The starting design was a 122-residue nanobody seated against a largely helical face of a DUF1825 domain-containing protein from Thaumasvirus.

Target sequence: MDREEKLGHIQDCKNLIDKQKTFYTRLCLASSEDPEASDMKERINALTNAFGYDDLIECMNAMVATLEAAADL

Starting nanobody: QVQLQESGGGLVQAGGSLRLSCAASGTLSNIILMGWYRQAPGKERELVASIFIDGDTEYADSVKGRFTISRDNAKNTVYLQMNSLKPEDTAVYYCAVIRLLPGRGGRAEDYWGQGTQVTVSS

Folding the sequences together gives this model.
Amino acid sequence: MDREEKLGHIQDCKNLIDKQKTFYTRLCLASSEDPEASDMKERINALTNAFGYDDLIECMNAMVATLEAAADL
Amino acid sequence: QVQLQESGGGLVQAGGSLRLSCAASGTLSNIILMGWYRQAPGKERELVASIFIDGDTEYADSVKGRFTISRDNAKNTVYLQMNSLKPEDTAVYYCAVIRLLPGRGGRAEDYWGQGTQVTVSS
Repeated sequence: MDREEKLGHIQDCKNLIDKQKTFYTRLCLASSEDPEASDMKERINALTNAFGYDDLIECMNAMVATLEAAADL
Repeated sequence: QVQLQESGGGLVQAGGSLRLSCAASGTLSNIILMGWYRQAPGKERELVASIFIDGDTEYADSVKGRFTISRDNAKNTVYLQMNSLKPEDTAVYYCAVIRLLPGRGGRAEDYWGQGTQVTVSS
């Protein structure tokens, strides 16, 4: 895989992470009025805490940093 | 924290157009949602349009088809293109952003601009 293909794949991953950040943000905003949203947010946070992160956003930011390091960016 | 600077408001005749801009500065990490709200005299503040970091958008029913929201993630700037303006669009328009703070389950903090007056004369 050449440099341009590698950088393209990293951008695709970043775009997917932005969609996950959007989903998580919608979940956070809905949690005050929707008990199912609140329950899902708590479950996601519990899983991410078990993997050593404070929340999903922190985990996603760490994944981006790993991708950039792997590509020597 | 986050400072917001709105621009582009003013007086326009019905049927006209305006473009609002709002630039964010300060702590810019994790600005996931940017948007525009408006408040007319004697009314409650209402959402006009919002846009997420991935480009997903929401609009109030009253502005669909006439207003378009967009953002430039590299500049942390949000725009509102307002076409086919009506006197009922007259309001103070506020830029708002939501940051998700790392830690503590992703607490959301909202930040607001000072507002820019839009006046649509008939």

Residues are numbered sequentially along each chain, without an antibody numbering scheme. In the binder's CDR1, Asn30 hydrogen-bonded to target Asn61, and Ile32 lay against target Lys21 and Thr25. CDR2 followed the target helix from Asp18 to Arg26. CDR3 placed Ile98 against target Leu29 and Leu100 against target Tyr24, Thr25 and Ile57, while its backbone hydrogen-bonded to target Asp55. All structures and binding effects described here were predicted by a model, not measured in the laboratory. Each round was compared with the incumbent, the best design up to that point.

In the first round, the model suggested that Phe52→Tyr + Ile53→Val likely had little effect on binding. Tyrosine covered target Thr22, Thr25 and Arg26 as phenylalanine had, and valine still reached target Asp18. Keeping an aromatic ring and a branched hydrophobic side chain apparently sufficed, but neither swap was adopted.

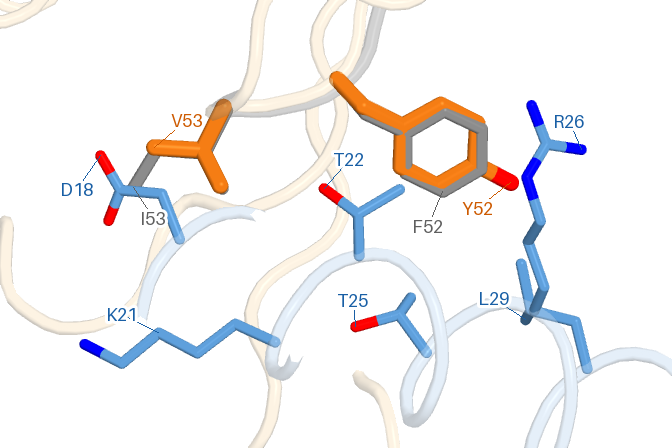
Phe52→Tyr + Ile53→Val near target Asp18, Thr22, Thr25 and Arg26, with old side chains gray, new ones orange and target residues blue. In every panel, a dashed line is a polar contact in that particular model; the discussion ignores those that don't recur across predictions.

Given Ile53→Thr + Asp56→Gly, predicted binding dropped sharply. Ile53 had rested on target Asp18, and Asp56 had formed a salt bridge with target Arg26. Glycine cannot supply that charge, a plausible cost, although the variant could not be placed reliably enough to read its contacts.

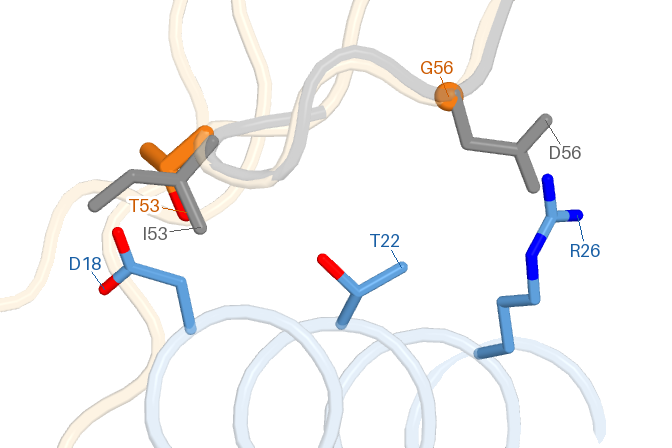
Ile53→Thr + Asp56→Gly, laid onto the incumbent's pose, with target Asp18, Thr22 and Arg26.

For Ile32→Leu + Asp54→Lys, computed affinity declined steeply. Ile32 had touched target Lys21 and Thr25, while binder Asp54 had lain against target Asp18 and Lys19 and hydrogen-bonded to Thr22. The variant's position was uncertain, so repulsion between the new lysine and target Lys19 remained only a possibility.

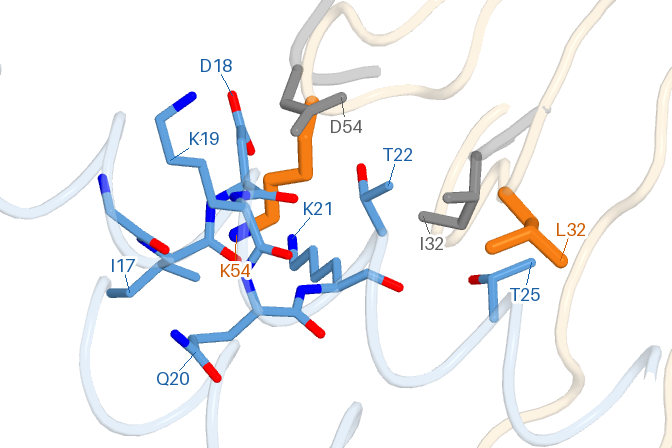
Ile32→Leu + Asp54→Lys, laid onto the incumbent's pose, with target Asp18, Lys19, Lys21, Thr22 and Thr25.

In the Asp56→Gln + Glu58→Tyr variant, the modelled interaction was greatly weakened. Both binder carboxylates had formed salt bridges with target Arg26, and with neutral replacements no dependable arrangement emerged. This suggested that the arginine needed an acidic partner, without showing whether one would do.

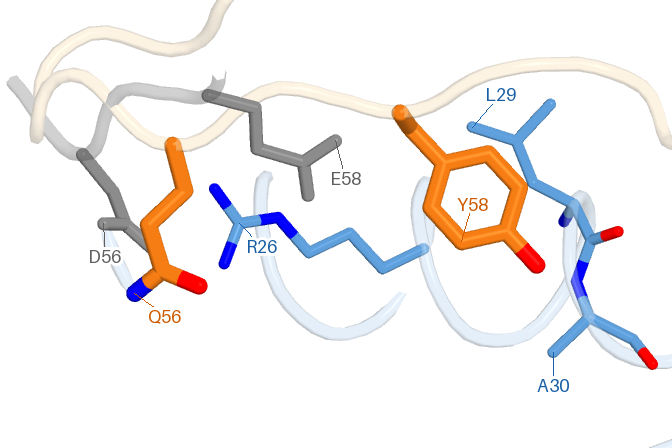
Asp56→Gln + Glu58→Tyr beside target Arg26, Leu29 and Ala30.

Asn30→Asp + Ile53→Ser was predicted to be strongly affinity-reducing. Asn30 had hydrogen-bonded to target Asn61, and Ile53 had met target Asp18. Serine offers less packing surface and aspartate adds a charge, but the model settled on no clear complex, and neither swap could be singled out.

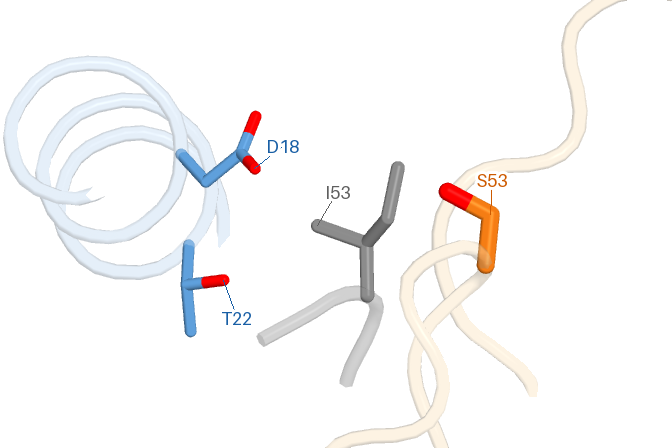
Ile53→Ser beside target Asp18 and Thr22.

According to the model, Asp54→Glu alone likely diminished binding. The binder's aspartate had fitted against target Asp18, Lys19 and Thr22, whereas the glutamate variant had no trustworthy placement. Since the charge was unchanged, length probably mattered: an extra methylene could displace the carboxylate from its hydrogen bond to Thr22.

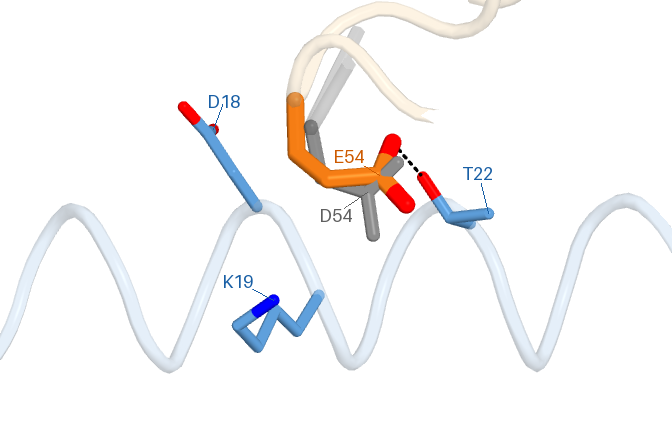
Asp54→Glu beside target Asp18, Lys19 and Thr22.

With Phe52→Trp, predicted binding rose. Tryptophan met the same target residues, Thr22, Thr25 and Arg26, and its larger ring presumably covered the threonine methyl groups and the arginine's aliphatic stem more fully. Although binder Gly106 lost its backbone hydrogen bond to target Asp55, this variant became the incumbent.

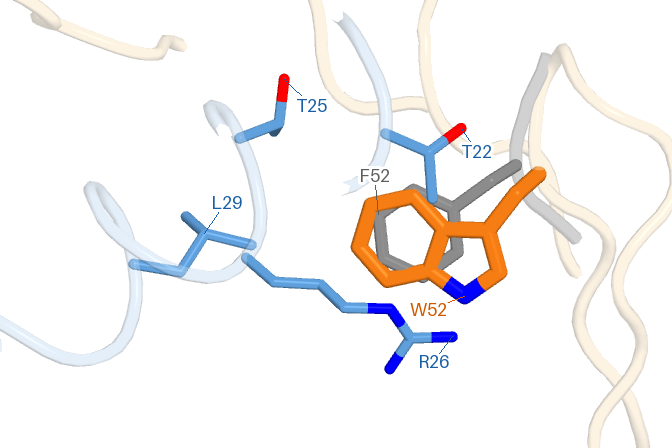
Phe52→Trp beside target Thr22, Thr25, Arg26 and Leu29.

For Asn30→Ser + Asp54→Glu, expected affinity fell far below the new incumbent's. In that incumbent, Asn30 hydrogen-bonded to target Lys21 and binder Asp54 to target Thr22. The variant's contacts could not be established, but glutamate had already been unfavorable alone, and the shorter serine may have added to the cost.

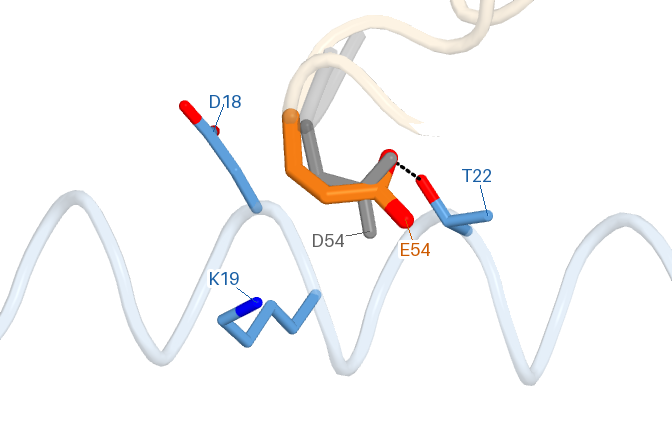
Asp54→Glu with target Asp18, Lys19 and Thr22.

In the Gly103→Leu + Gly106→Val variant, the computed interaction was severely weakened. The Gly103 backbone had hydrogen-bonded to target Asp55, and Gly106 had grazed target Tyr24, Cys28 and Asp55. No reliable complex emerged; bulkier residues may have excluded loop conformations that glycine permits.

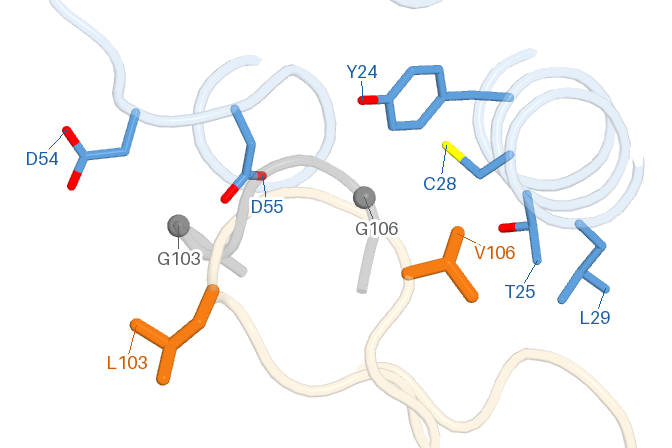
Gly103→Leu + Gly106→Val near target Tyr24, Cys28 and Asp55.

The model classed Ile53→Leu + Gly106→Ser as affinity-reducing. Leucine reached target Lys21 as well as Asp18, and serine pressed on target Tyr24, which glycine had only brushed. Elsewhere, however, binder Asp54 lost its hydrogen bond to target Thr22, Leu100 left target Thr25, and Arg104 lost its backbone bond to target Asp55. These losses apparently outweighed the local gains.

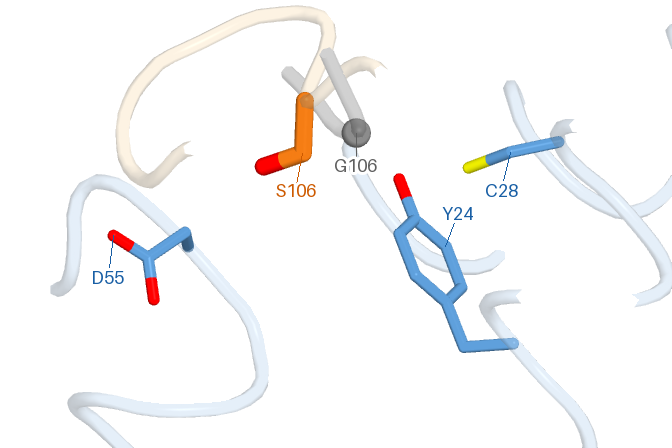
Gly106→Ser beside target Tyr24, Cys28 and Asp55.

From the prediction, Asn30→Arg + Leu101→Val likely diminished binding greatly. Asn30 had hydrogen-bonded to target Lys21, while Leu101 had made only glancing contact with target Asp55. Arginine would bring a positive charge near that lysine, though the variant's placement was too doubtful to confirm repulsion.

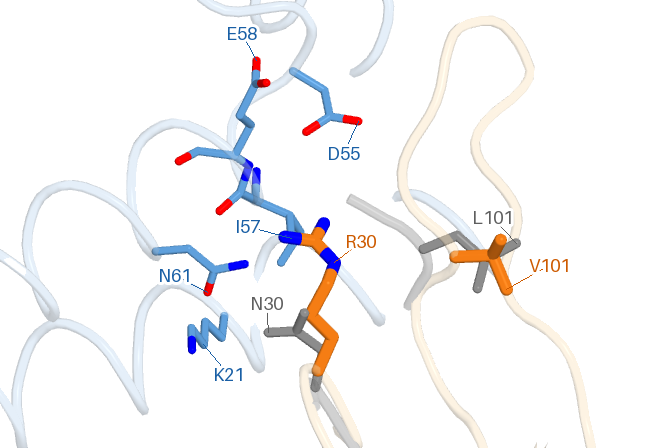
Asn30→Arg + Leu101→Val, laid onto the incumbent's pose, with target Lys21, Asp55 and Asn61.

Given Ile32→Gln + Arg104→Lys, modelled binding stayed about level. Glutamine retained the contacts with target Lys21 and Thr25, and lysine kept the hydrogen bond to target Asp55, which ran through the backbone. With those contacts merely reproduced, the incumbent stood.

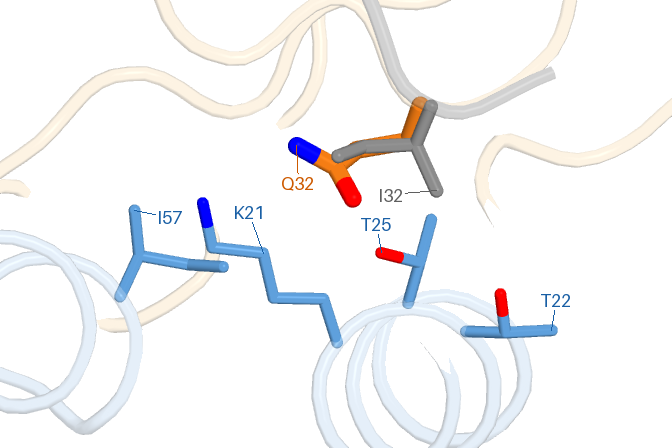
Ile32→Gln beside target Lys21, Thr22, Thr25 and Ile57.

For Leu100→Phe + Asp110→Arg, predicted affinity improved, and both swaps were carried forward. Phenylalanine kept leucine's contacts with target Tyr24 and Ile57 and exchanged Thr25 for Asp55. Binder position 110 had no consistent target contact before or after. An aromatic ring plausibly suited the tyrosine and isoleucine, but an indirect effect of the charge reversal could not be excluded.

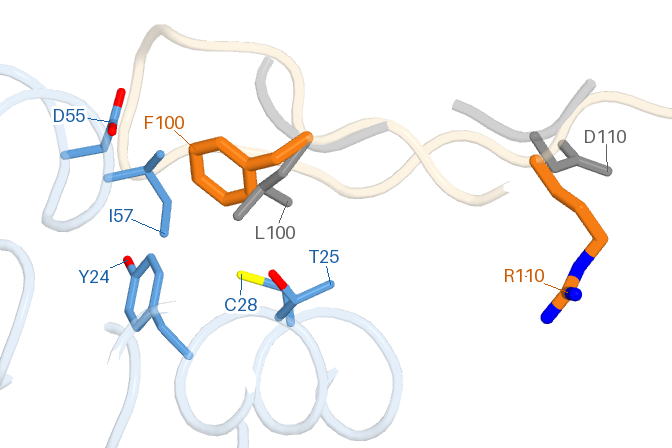
Leu100→Phe + Asp110→Arg, shown with target Tyr24, Thr25, Cys28, Asp55 and Ile57.

In the Trp52→Phe variant, the predicted interaction was greatly weakened. The smaller ring still met target Thr22, Thr25 and Arg26. Elsewhere, Ile98 left target Leu29, Phe100 shifted from target Asp55 to Thr25, and Asn30 gained contact with target Ile57. Tryptophan therefore seemed to help seat the other loops.

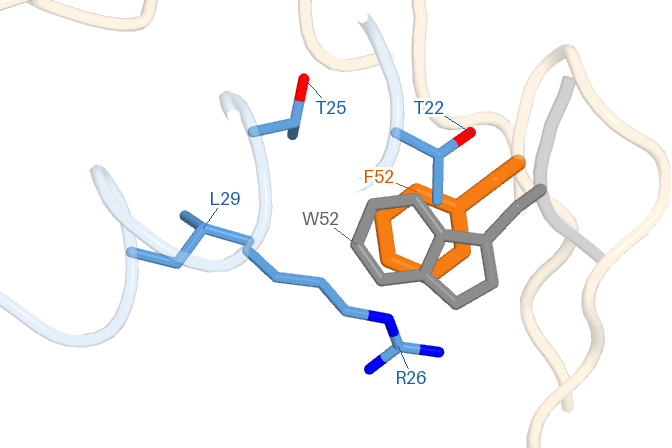
Trp52→Phe beside target Thr22, Thr25, Arg26 and Leu29.

Asp54→Thr + Arg104→His was computed to be strongly affinity-reducing. Threonine stayed against target Asp18 and Lys19 but lost Thr22 and its hydrogen bond. Histidine skimmed the target's own Asp54, where arginine had also brushed Asn45. Binder Ile53 gained contact with target Lys21, but binder Asp56 lost its salt bridge to target Arg26. The lost polar bonds offered the likeliest explanation.

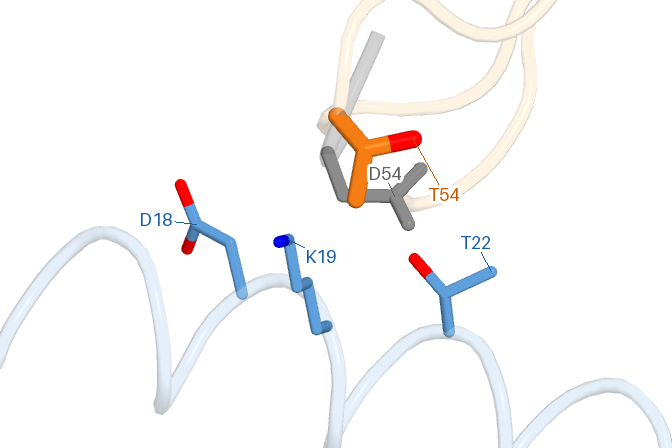
Asp54→Thr beside target Asp18, Lys19 and Thr22.

By the model's account, Ile32→Gln alone likely caused a large loss of binding. Glutamine kept target Thr25 but lost Lys21, and binder Gly105 lost its backbone hydrogen bond to target Asn45. The same swap had been tolerated alongside Arg104→Lys in an earlier incumbent, so its effect apparently depended on the surrounding sequence.

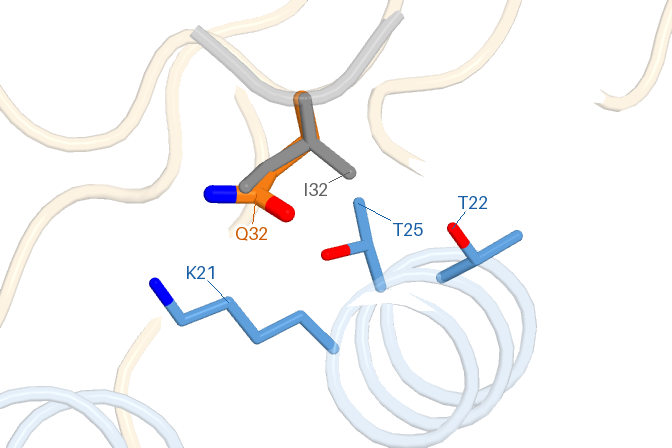
Ile32→Gln beside target Lys21, Thr22 and Thr25.

With Asn30→Asp + Arg104→Lys, expected binding rose, and the pair entered the incumbent. Aspartate kept the hydrogen bond to target Asn61 and added a salt bridge to target Lys21. Position 104 went from fleeting contact with target Asn45 and Asp54 to a backbone hydrogen bond with Asp55. Either could have helped, although neither was tested alone and both had appeared in earlier pairs that brought no gain.

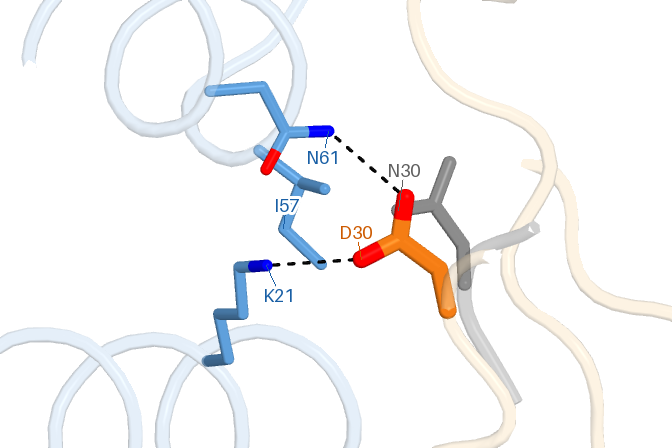
Asn30→Asp beside target Lys21, Ile57 and Asn61.

For Ile53→Thr + Asp54→Ile, modelled affinity declined sharply. Threonine gave up the contact with target Asp18. The new isoleucine lay against target Asp18, Lys19 and Thr22 but lacked aspartate's hydrogen bond, and binder Ile32 parted from target Lys21. Reversing the hydrophobic and polar character of these neighbors appeared to suit the helix poorly.

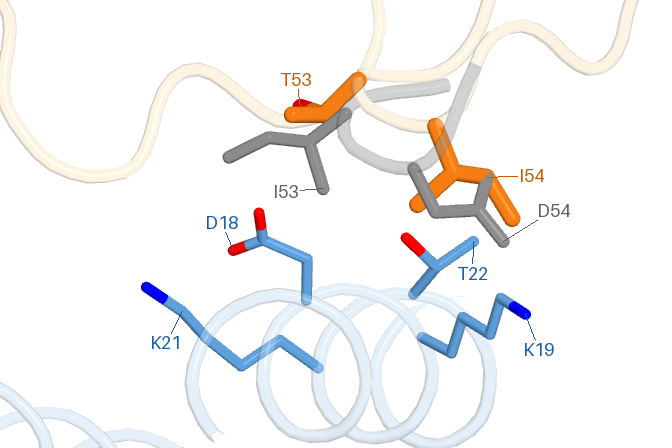
Ile53→Thr + Asp54→Ile beside target Asp18, Lys19, Lys21 and Thr22.

In the Ile32→Leu + Ile98→Phe variant, the predicted interaction was much weaker. Position 32 still met target Lys21 and Thr25, and position 98 still met target Leu29, while the backbone hydrogen bond of binder Gly105 moved from target Asn45 to Lys41. These contacts did not explain so large a loss.

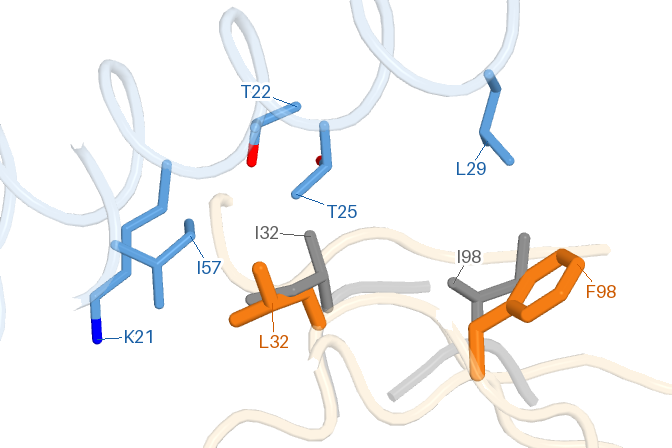
Ile32→Leu + Ile98→Phe near target Lys21, Thr25 and Leu29.

The best design overall carried Asn30→Asp + Phe52→Trp + Leu100→Phe + Arg104→Lys + Asp110→Arg. It was predicted to bind far better than the starting nanobody, with a confidently modelled interface.

Final nanobody: QVQLQESGGGLVQAGGSLRLSCAASGTLSDIILMGWYRQAPGKERELVASIWIDGDTEYADSVKGRFTISRDNAKNTVYLQMNSLKPEDTAVYYCAVIRFLPGKGGRAERYWGQGTQVTVSS

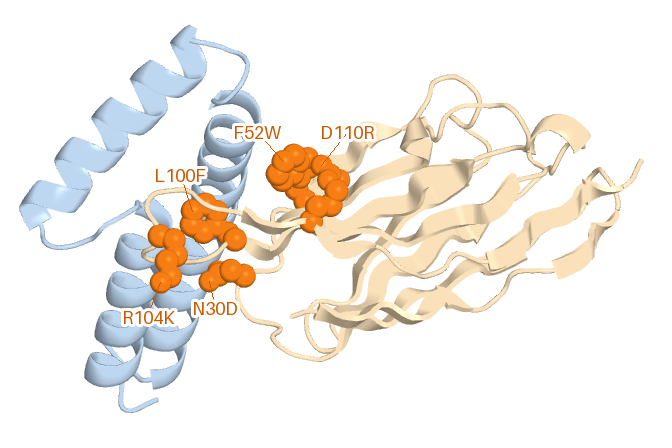
The final complex, with the target pale blue, the binder pale orange and side chains that differ from the start as orange spheres.

Against this target, the predictions favored a large aromatic at binder position 52, over target Thr22, Thr25 and Arg26; tryptophan was supported by single swaps in both directions. Around it they favored a short carboxylate at 54, hydrogen-bonded to target Thr22, and acids at 56 and 58 facing target Arg26. Isoleucines at 32, 53 and 98 supplied the flanking packing, with valine apparently tolerated at 53. On the evidence of paired swaps, they also favored Asp30 facing target Lys21, and Phe100, which finally lay among target Tyr24, Cys28, Asp55 and Ile57. Binder Pro102 rested on target Ile57 and Glu58, and the backbone of Gly103, Lys104 and Gly105 held target Asp55, with Gly105 also bonding to target Asn45.

The predictions argued against lengthening binder Asp54 or introducing glutamine alone at 32. Less certainly, because the swaps came in pairs, they disfavored other replacements at 54, removing the acids facing target Arg26, small polar residues at 53, a positive charge at 30, leucine at 32 with phenylalanine at 98, and added bulk at Gly103 and Gly106.